# Designing a minibinder against the tryptophan synthase alpha chain

The target is the tryptophan synthase alpha chain: MSEFFRGRGPADPGLALFLNAGDPGLDLLADLVTALDEAGVDCLELAVPFPDSPTDGPVVRRSARRALDTGVDLDAVLAFVARVRPALRHTRIALLADWGHSVRAVGLEEFLRRAQGAGADATLLHGLPPLARPRYLEAAERIGQPVVTTCYPGSAPEVLAESARYASAYLYLVAHYGRSGTAPPDRAHLAPVLARLRESARAPLAVGFGVRTAADVKAMGALGADAAIVGSALVAEVERSLDSGRDPIEALVSFTGGLRPAPAGRGDEQSLTHTHQGESDAGSQA

The starting binder: MKFSDKKVQFFAEIFKYHFSDVDIKDLKELKEKLEDFISDFAKEMGLNEEEEEEFVEQIIKKLR

Computed backbone of the complex, before any changes:
């Protein structure tokens, strides 16, 4: 049974948050991760930064550049995970790594063993060539490292079934969700895809791309998802905090609290400020 | 132009794997499916309608 999103489901969807390791810098990030854990964030998708991502928009690319400028590499991120993971009571870490920049040269098995040894609760490979996918999934299964798989609503039925079968941490359904400031579009077409995935999946179903608000999170649950994934909107909050000199920890805790208002009181939903930035769920690109 | 060959190739490979049931000989269907797939990424990249169409056409050339 997956360690991710335990106790979550469509009626109470979990949250996964994406950040590049090193943005904010690793010492401040350690404090931030602790605060997010205390706030009940279910998953941190923690990325090893890499240059010139083909799938990321400007916000996430600037974030990766800031992290790279501090010298963060795979070894530093693994050391960071090993440093912070033992104290986390709720939050699970999915280590996101790019095939070409971080994994290929080290080797699949060595990468997986090092990720597991550092305490990463799962790996999410992005940029994985289709020809390498079977080797990755087989090695991860043999080693016992949980993996996140990705697919798209339009993926062929065979690819949907494969993605659901091999997801041992969670399945990331990469879906458009996103017109900030407008009435939400009808996403009813996602419901049958999620229902089909549910038939094959033994791990939670997470939907990402364009999630920015509590309404977005609730909508993902209504469609049948166990969790919502917040990408570039969170990265943009880090950037704004750094640019304005505000405390990123306070800003991000406030932002995430606004995504799941307290269930006891309906009167509290207005206490949170939402800010929409161009979202780069190209970061969901694994 | 915002489209390196590496970026175009990346999206072509993802599309080919995930949308393997699309017949690349049927240009109308291919373009339709590819436009749907690309639209979220184009928005994120800040592409206007003309730039998005150019991006799609470059990916089609890689697929065919």
């Amino acid at each position: 049974m997956s360690e991710f999103f335990r106790g979550r489901g469509p009626a109470d969807p979990g949250l996964a948050l994406f950040l590049n390791a090193g943005d904010p810098g690793l010492d401040l990030l350690a404090d931030l991760v602790t605060a997010l854990d205390e706030a009940g964030v279910d998953c941190l998708e923690l990325a090893v930064p890499f240059p010139d991502s083909p799938t990321d928009g400007p916000v996430v690319r600037r974030s990766a550049r800031r992290a790279l400028d501090t010298g963060v590499d795979l070894d530093a991120v693994l050391a960071f995970v090993a440093r912070v993971r033992p104290a986390l009571r709720h939050t699970r870490i999915a280590l996101l790594a790019d095939w070409g920049h971080s994994v290929r040269a080290v080797g699949l098995e060595e990468f997986l063993r090092r990720a597991q040894g550092a305490g990463a609760d799962a790996t999410l490979l992005h940029g994985l060539p289709p020809l390498a996918r079977p080797r990755y999934l087989e090695a991860a299964e043999r080693i016992g490292q949980p993996v996140v798989t990705t697919c798209y609503p339009g993926s062929a039925p065979e690819v949907l079934a494969e993605s659901a079968r091999y997801a041992s941490a969670y399945l990331y359904l990469v879906a458009h969700y996103g017109r900030s400031g407008t009435a939400p579009p009808d996403r009813a077409h996602l419901a049958p895809v999620l229902a089909r995935l549910r038939e094959s999946a033994r791990a939670p179903l997470a939907v990402g791309f364009g999630v920015r608000t509590a309404a977005d999170v609730k909508a993902m649950g209504a469609l049948g998802a166990d969790a919502a994934i917040v990408g570039s909107a969170l990265v943009a909050e880090v950037e704004r905090s750094l640019d304005s000199g505000r405390d990123p920890i306070e800003a991000l805790v406030s932002f995430t609290g606004g995504l799941r208002p307290a269930p006891a009181g309906r009167g509290d939903e207005q206490s949170l400020t939402h800010t929409h930035q161009g979202e780069s769920d190209a970061g969901s690109q694994a | 132009m915002k489209f390196s060959d590496k970026k175009v190739q990346f999206f072509a490979e993802i599309f080919k794997y995930h949308f393997s049931d699309v017949d690349i000989k049927d240009l109308k269907e291919l373009k339709e499916k590819l436009e749907d797939f690309i639209s979220d990424f184009a928005k994120e990249m800040g592409l206007n309608e003309e730039e998005e169409e150019e991006f799609v056409e470059q990916i089609i050339k890689k697929l065919r």

All structures and binding outcomes here are computed predictions, with no experimental measurements behind them.

## The first helix and its neighboring loop

Round 1 applies p.Phe11Tyr and p.Phe19Ser to the starting binder and yields a much looser predicted binder. In the parent, the best design so far, Phe11 rests against target Pro54 and Thr55, and loop residue Phe19 lies on target Gly154. The variant cannot be placed reliably on the target. Burying a new hydroxyl at 11 or losing the ring at 19 could each be costly, and the pair does not separate them.

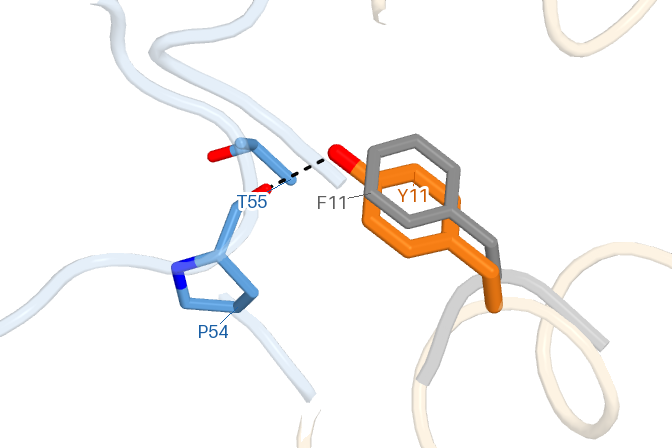
The p.Phe11Tyr substitution beside target Pro54 and Thr55, with the old side chain gray, the new one orange and target residues blue. Dashes in these pictures mark polar contacts in a single prediction; the discussion ignores those that don't recur across predictions.

Round 2 combines p.Tyr17Leu with p.Phe19Tyr, which greatly destabilizes the modelled complex. The parent's Tyr17 lies against target Pro130, Arg133 and Val159 and hydrogen-bonds to Arg133 and Glu162. Leucine cannot make those side-chain bonds, while tyrosine at 19 keeps a ring. That casts suspicion on position 17, although no dependable binding geometry emerges to confirm it.

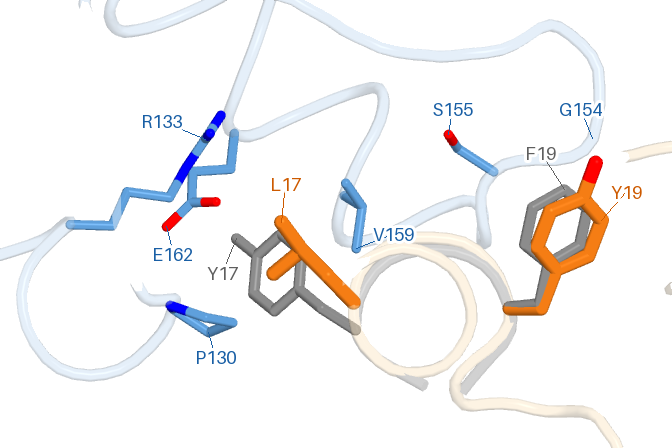
The p.Tyr17Leu and p.Phe19Tyr variant, laid onto the parent's pose, near target Pro130, Arg133, Gly154 and Glu162.

## Along both helices

In round 3, the p.Phe37Ala variant's predicted affinity falls sharply. Phe37, on the binder's second helix, packs against target Tyr152, and with only a methyl group there the binder finds no convincing position. Since this substitution comes alone, the ring is implicated directly, probably as a hydrophobic partner for the tyrosine and perhaps as support for the binder's own fold.

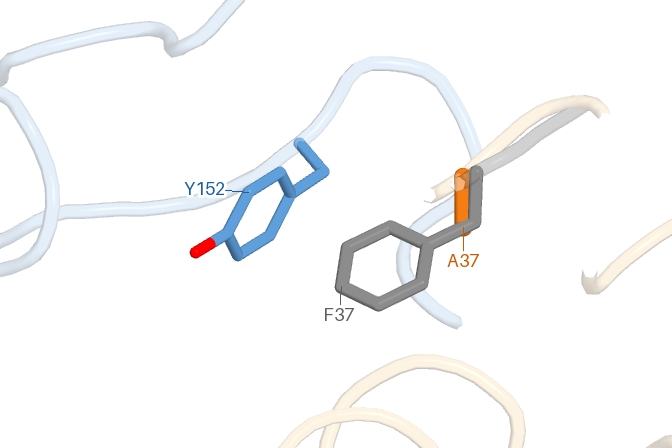
The p.Phe37Ala variant, laid onto the parent's pose, beside target Tyr152.

In round 4, the p.Lys6Glu variant outperforms the parent in predicted binding. Lys6, on the first helix, only grazes target His101, and Glu6 has no lasting contact, so the contacts do not explain the gain. A negative charge near a helix's amino terminus often stabilizes it, which may help here. This variant becomes the parent.

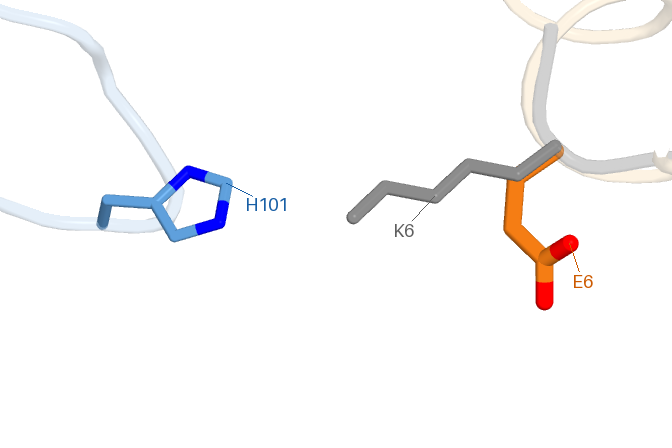
The p.Lys6Glu substitution with target His101.

Round 5 applies p.Phe41Pro and p.Lys43Ile to the second helix and yields a looser predicted binder. Phe41 sits against target Thr55 and Tyr152, whereas Pro41 keeps no steady hold. Lys43 has no persistent partner, and Ile43 merely brushes target Arg179. Losing a ring while adding a helix-disrupting proline seems the likelier cause, though neither substitution is tested alone.

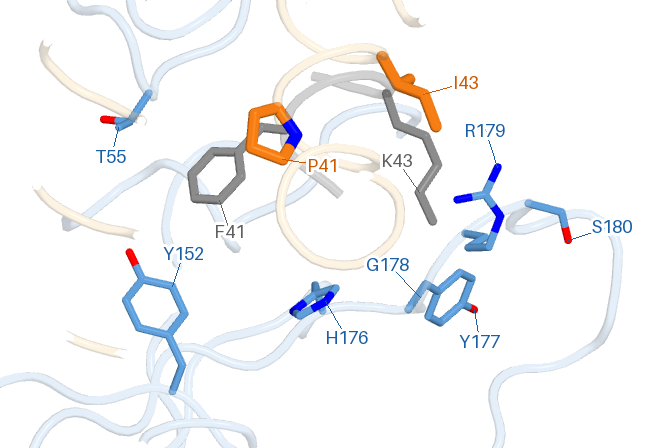
The p.Phe41Pro and p.Lys43Ile substitutions near target Thr55, Tyr152 and Arg179.

## Around target Tyr152

Round 6 pairs p.Ile14Val with p.Phe37Tyr and strongly destabilizes the predicted complex. The parent's Ile14 and Phe37 both meet target Tyr152, from different helices, and the variant has no trustworthy pose. Both substitutions look conservative, since one removes a carbon and the other adds a hydroxyl. Their joint effect suggests a snug site sensitive to shape or polarity.

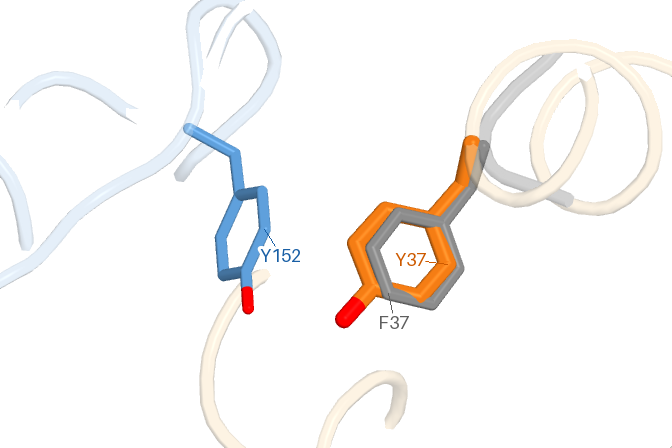
The p.Phe37Tyr substitution, laid onto the parent's pose, beside target Tyr152.

In round 7, predicted affinity drops steeply for the variant carrying p.Phe37Lys and p.Asp40Leu. A flexible, charged chain replaces the ring against target Tyr152, and a hydrophobic one replaces Asp40, which lies against target His176 and Tyr177. The binder's placement is again uncertain. Losing Phe37 could suffice, as in round 3, so little is learned about Leu40.

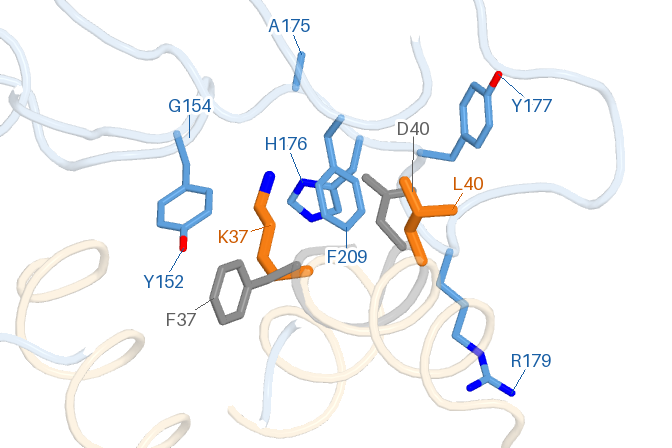
The p.Phe37Lys and p.Asp40Leu substitutions near target Tyr152, His176 and Tyr177.

In round 8, the p.Ile14Thr variant underperforms the parent in modelled binding. Thr14 still reaches target Tyr152, but binder Phe11 loses target Pro54, and binder Asp21 loses target Ala156. A smaller, more polar side chain may seat the first helix less well, with effects some distance away.

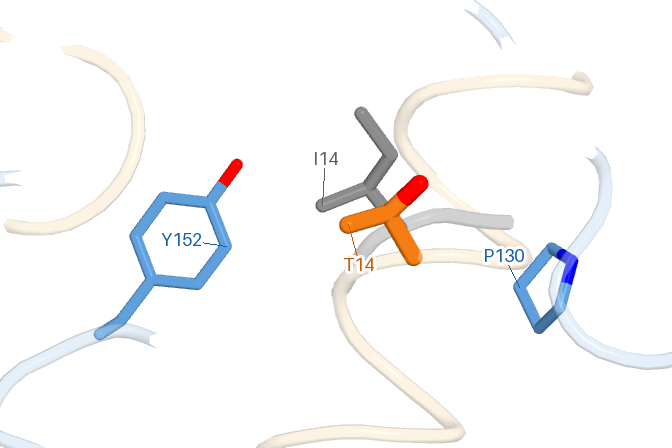
The p.Ile14Thr substitution with target Pro130 and Tyr152.

## The surrounding target loops

Round 9 applies p.Asp36Trp and yields a binder predicted to be looser. Asp36, on the second helix, has no stable target contact, while Trp36 lies against target His176 and His189. Binder Ser39 also gains a hydrogen bond to the backbone of target Tyr177, but binder Phe11 comes away from target Pro54. The bulky indole may shift the binder, so added contact need not mean a better fit.

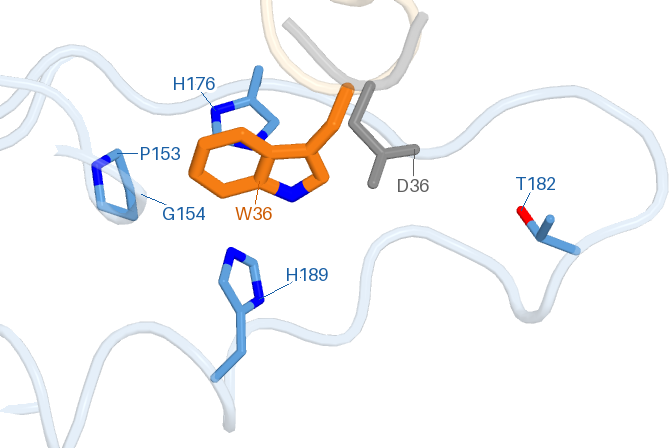
The p.Asp36Trp substitution near target His176 and His189.

Round 10 brings together p.Tyr17Trp and p.Phe37Asn, severely destabilizing the computed complex, and no credible pose remains. Tryptophan lacks the hydroxyl of Tyr17, which hydrogen-bonds to target Arg133 and Glu162, and asparagine offers target Tyr152 a small amide in place of a ring. Every replacement of Phe37 has accompanied such a collapse, so the cost of Trp17 itself is unknown.

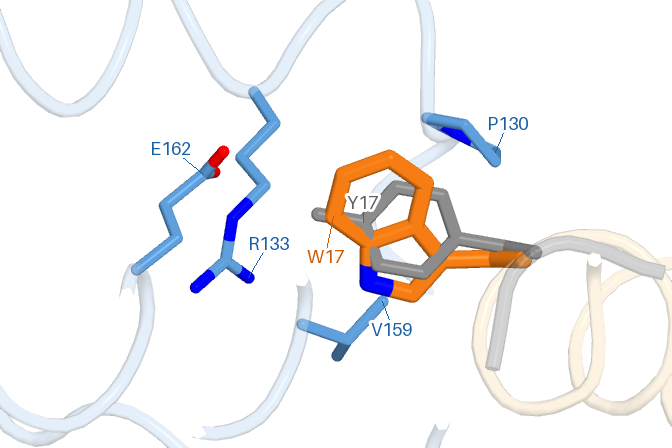
The p.Tyr17Trp substitution among target Pro130, Arg133, Val159 and Glu162.

In round 11, the variant with p.Phe10Trp and p.Phe19Arg has lower predicted affinity. On the first helix, Phe10 touches target Pro54, Thr55, His126 and Gly127, but Trp10 retains only Gly127. Arg19 trades packing on target Gly154 for a hydrogen bond to its backbone. Binder Glu13 gains target Pro130, while binder Ile14 and Asp21 lose target Tyr152 and Ala156, respectively. The larger ring may displace the helix, although Arg19 could share responsibility.

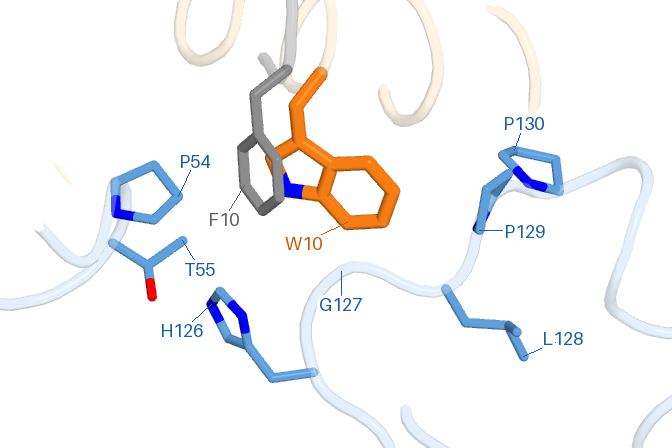
The p.Phe10Trp substitution near target Pro54, Thr55, His126 and Gly127.

In round 12, the variant with p.Asp36Glu and p.Asp40Asn surpasses the parent in predicted binding. Glu36 lightly touches target Pro153 and Gly154, where Asp36 has no steady partner. Position 40 moves from target His176 and Tyr177 to Ala175. Further along the helix, binder Phe41 gains target Val174, and binder Glu44 forms a backbone hydrogen bond with target Gly57 and a hydrogen bond to target Ser232. Removing the charge at 40 may let the helix settle closer, but the credit belongs to the pair. Both substitutions enter the parent.

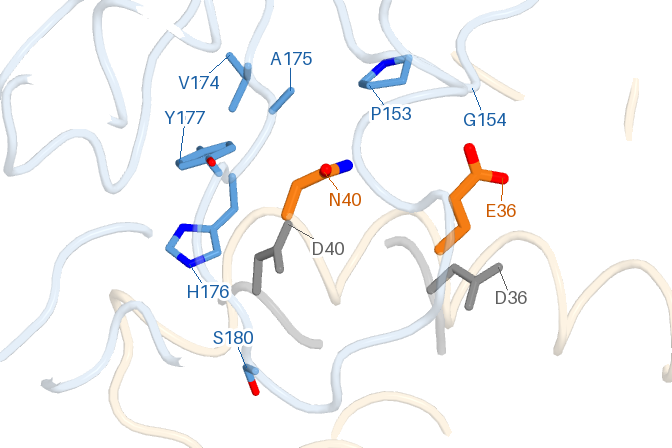
The p.Asp36Glu and p.Asp40Asn substitutions near target Pro153, Gly154, Ala175 and His176.

## The edges of the interface

Round 13 applies p.Phe19Tyr and p.Gly46Glu, both in binder loops, and yields a tighter predicted binder. Tyr19 preserves the packing on target Gly154, whose lack of a side chain suits a flat ring. Glu46 reaches target Pro58, where Gly46 has no regular contact. Either could drive the gain, and both are carried forward. That Tyr19 is tolerated here further implicates p.Tyr17Leu in round 2, although the parent differs.

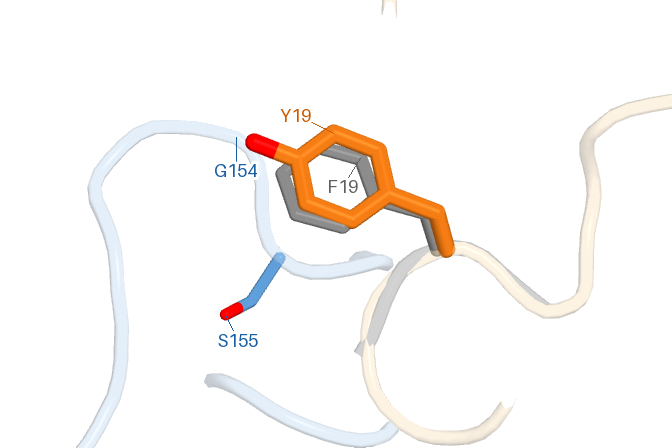
The p.Phe19Tyr substitution beside target Gly154 and Ser155.

Round 14 combines p.Lys7Thr with p.Lys43Val and leaves the predicted stability of the complex about the same. Thr7, on the first helix, keeps the contact with target Pro54 without placing a positive charge near target Arg61. Val43 likewise removes a like charge near target Arg212 and touches target Arg179, but gives up the packing and backbone hydrogen bond between Lys43 and target Gly178. Reduced repulsion may offset the lost contact. The parent is retained.

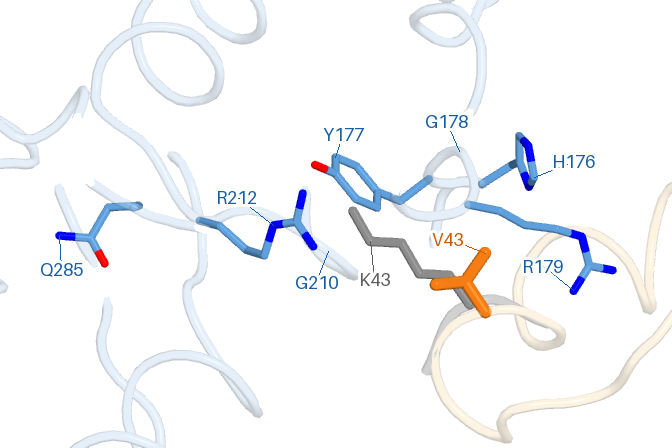
The p.Lys43Val substitution near target Gly178, Arg179 and Arg212.

## The whole interface

The best design comes from round 13 and is predicted to bind far better than the start, with a confidently modelled interface. It carries p.Lys6Glu, p.Phe19Tyr, p.Asp36Glu, p.Asp40Asn and p.Gly46Glu.

Its sequence: MKFSDEKVQFFAEIFKYHYSDVDIKDLKELKEKLEEFISNFAKEMELNEEEEEEFVEQIIKKLR

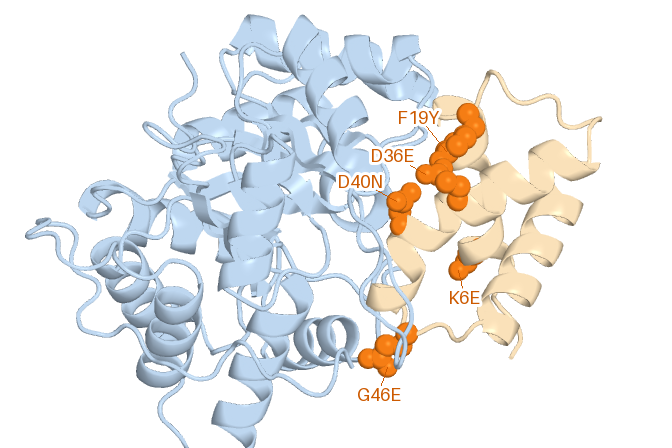
The final complex, with the target pale blue, the binder pale orange and side chains that differ from the start as orange spheres.

The predictions favor a hydrophobic cluster of binder Ile14, Phe37 and Phe41 around target Tyr152, with the clearest evidence for Phe37 and Ile14. They also favor keeping binder Phe10 and Phe11 against target Pro54 and Thr55, a ring at 19 over target Gly154, and binder Tyr17, which both packs and hydrogen-bonds to target Glu162, though these positions change only in pairs. Binder His18, which hydrogen-bonds to target Ser155 and Ala156, and Glu52, which forms a salt bridge with target Arg179, contribute in the final model but go untested.

Around this core, the predictions favor polar side chains in the binder: Glu6, Glu36 together with Asn40, and Glu46 together with Tyr19. They argue against shrinking or adding polarity to the cluster, placing proline in the second helix, and introducing tryptophan at 36 or, less certainly, at 10.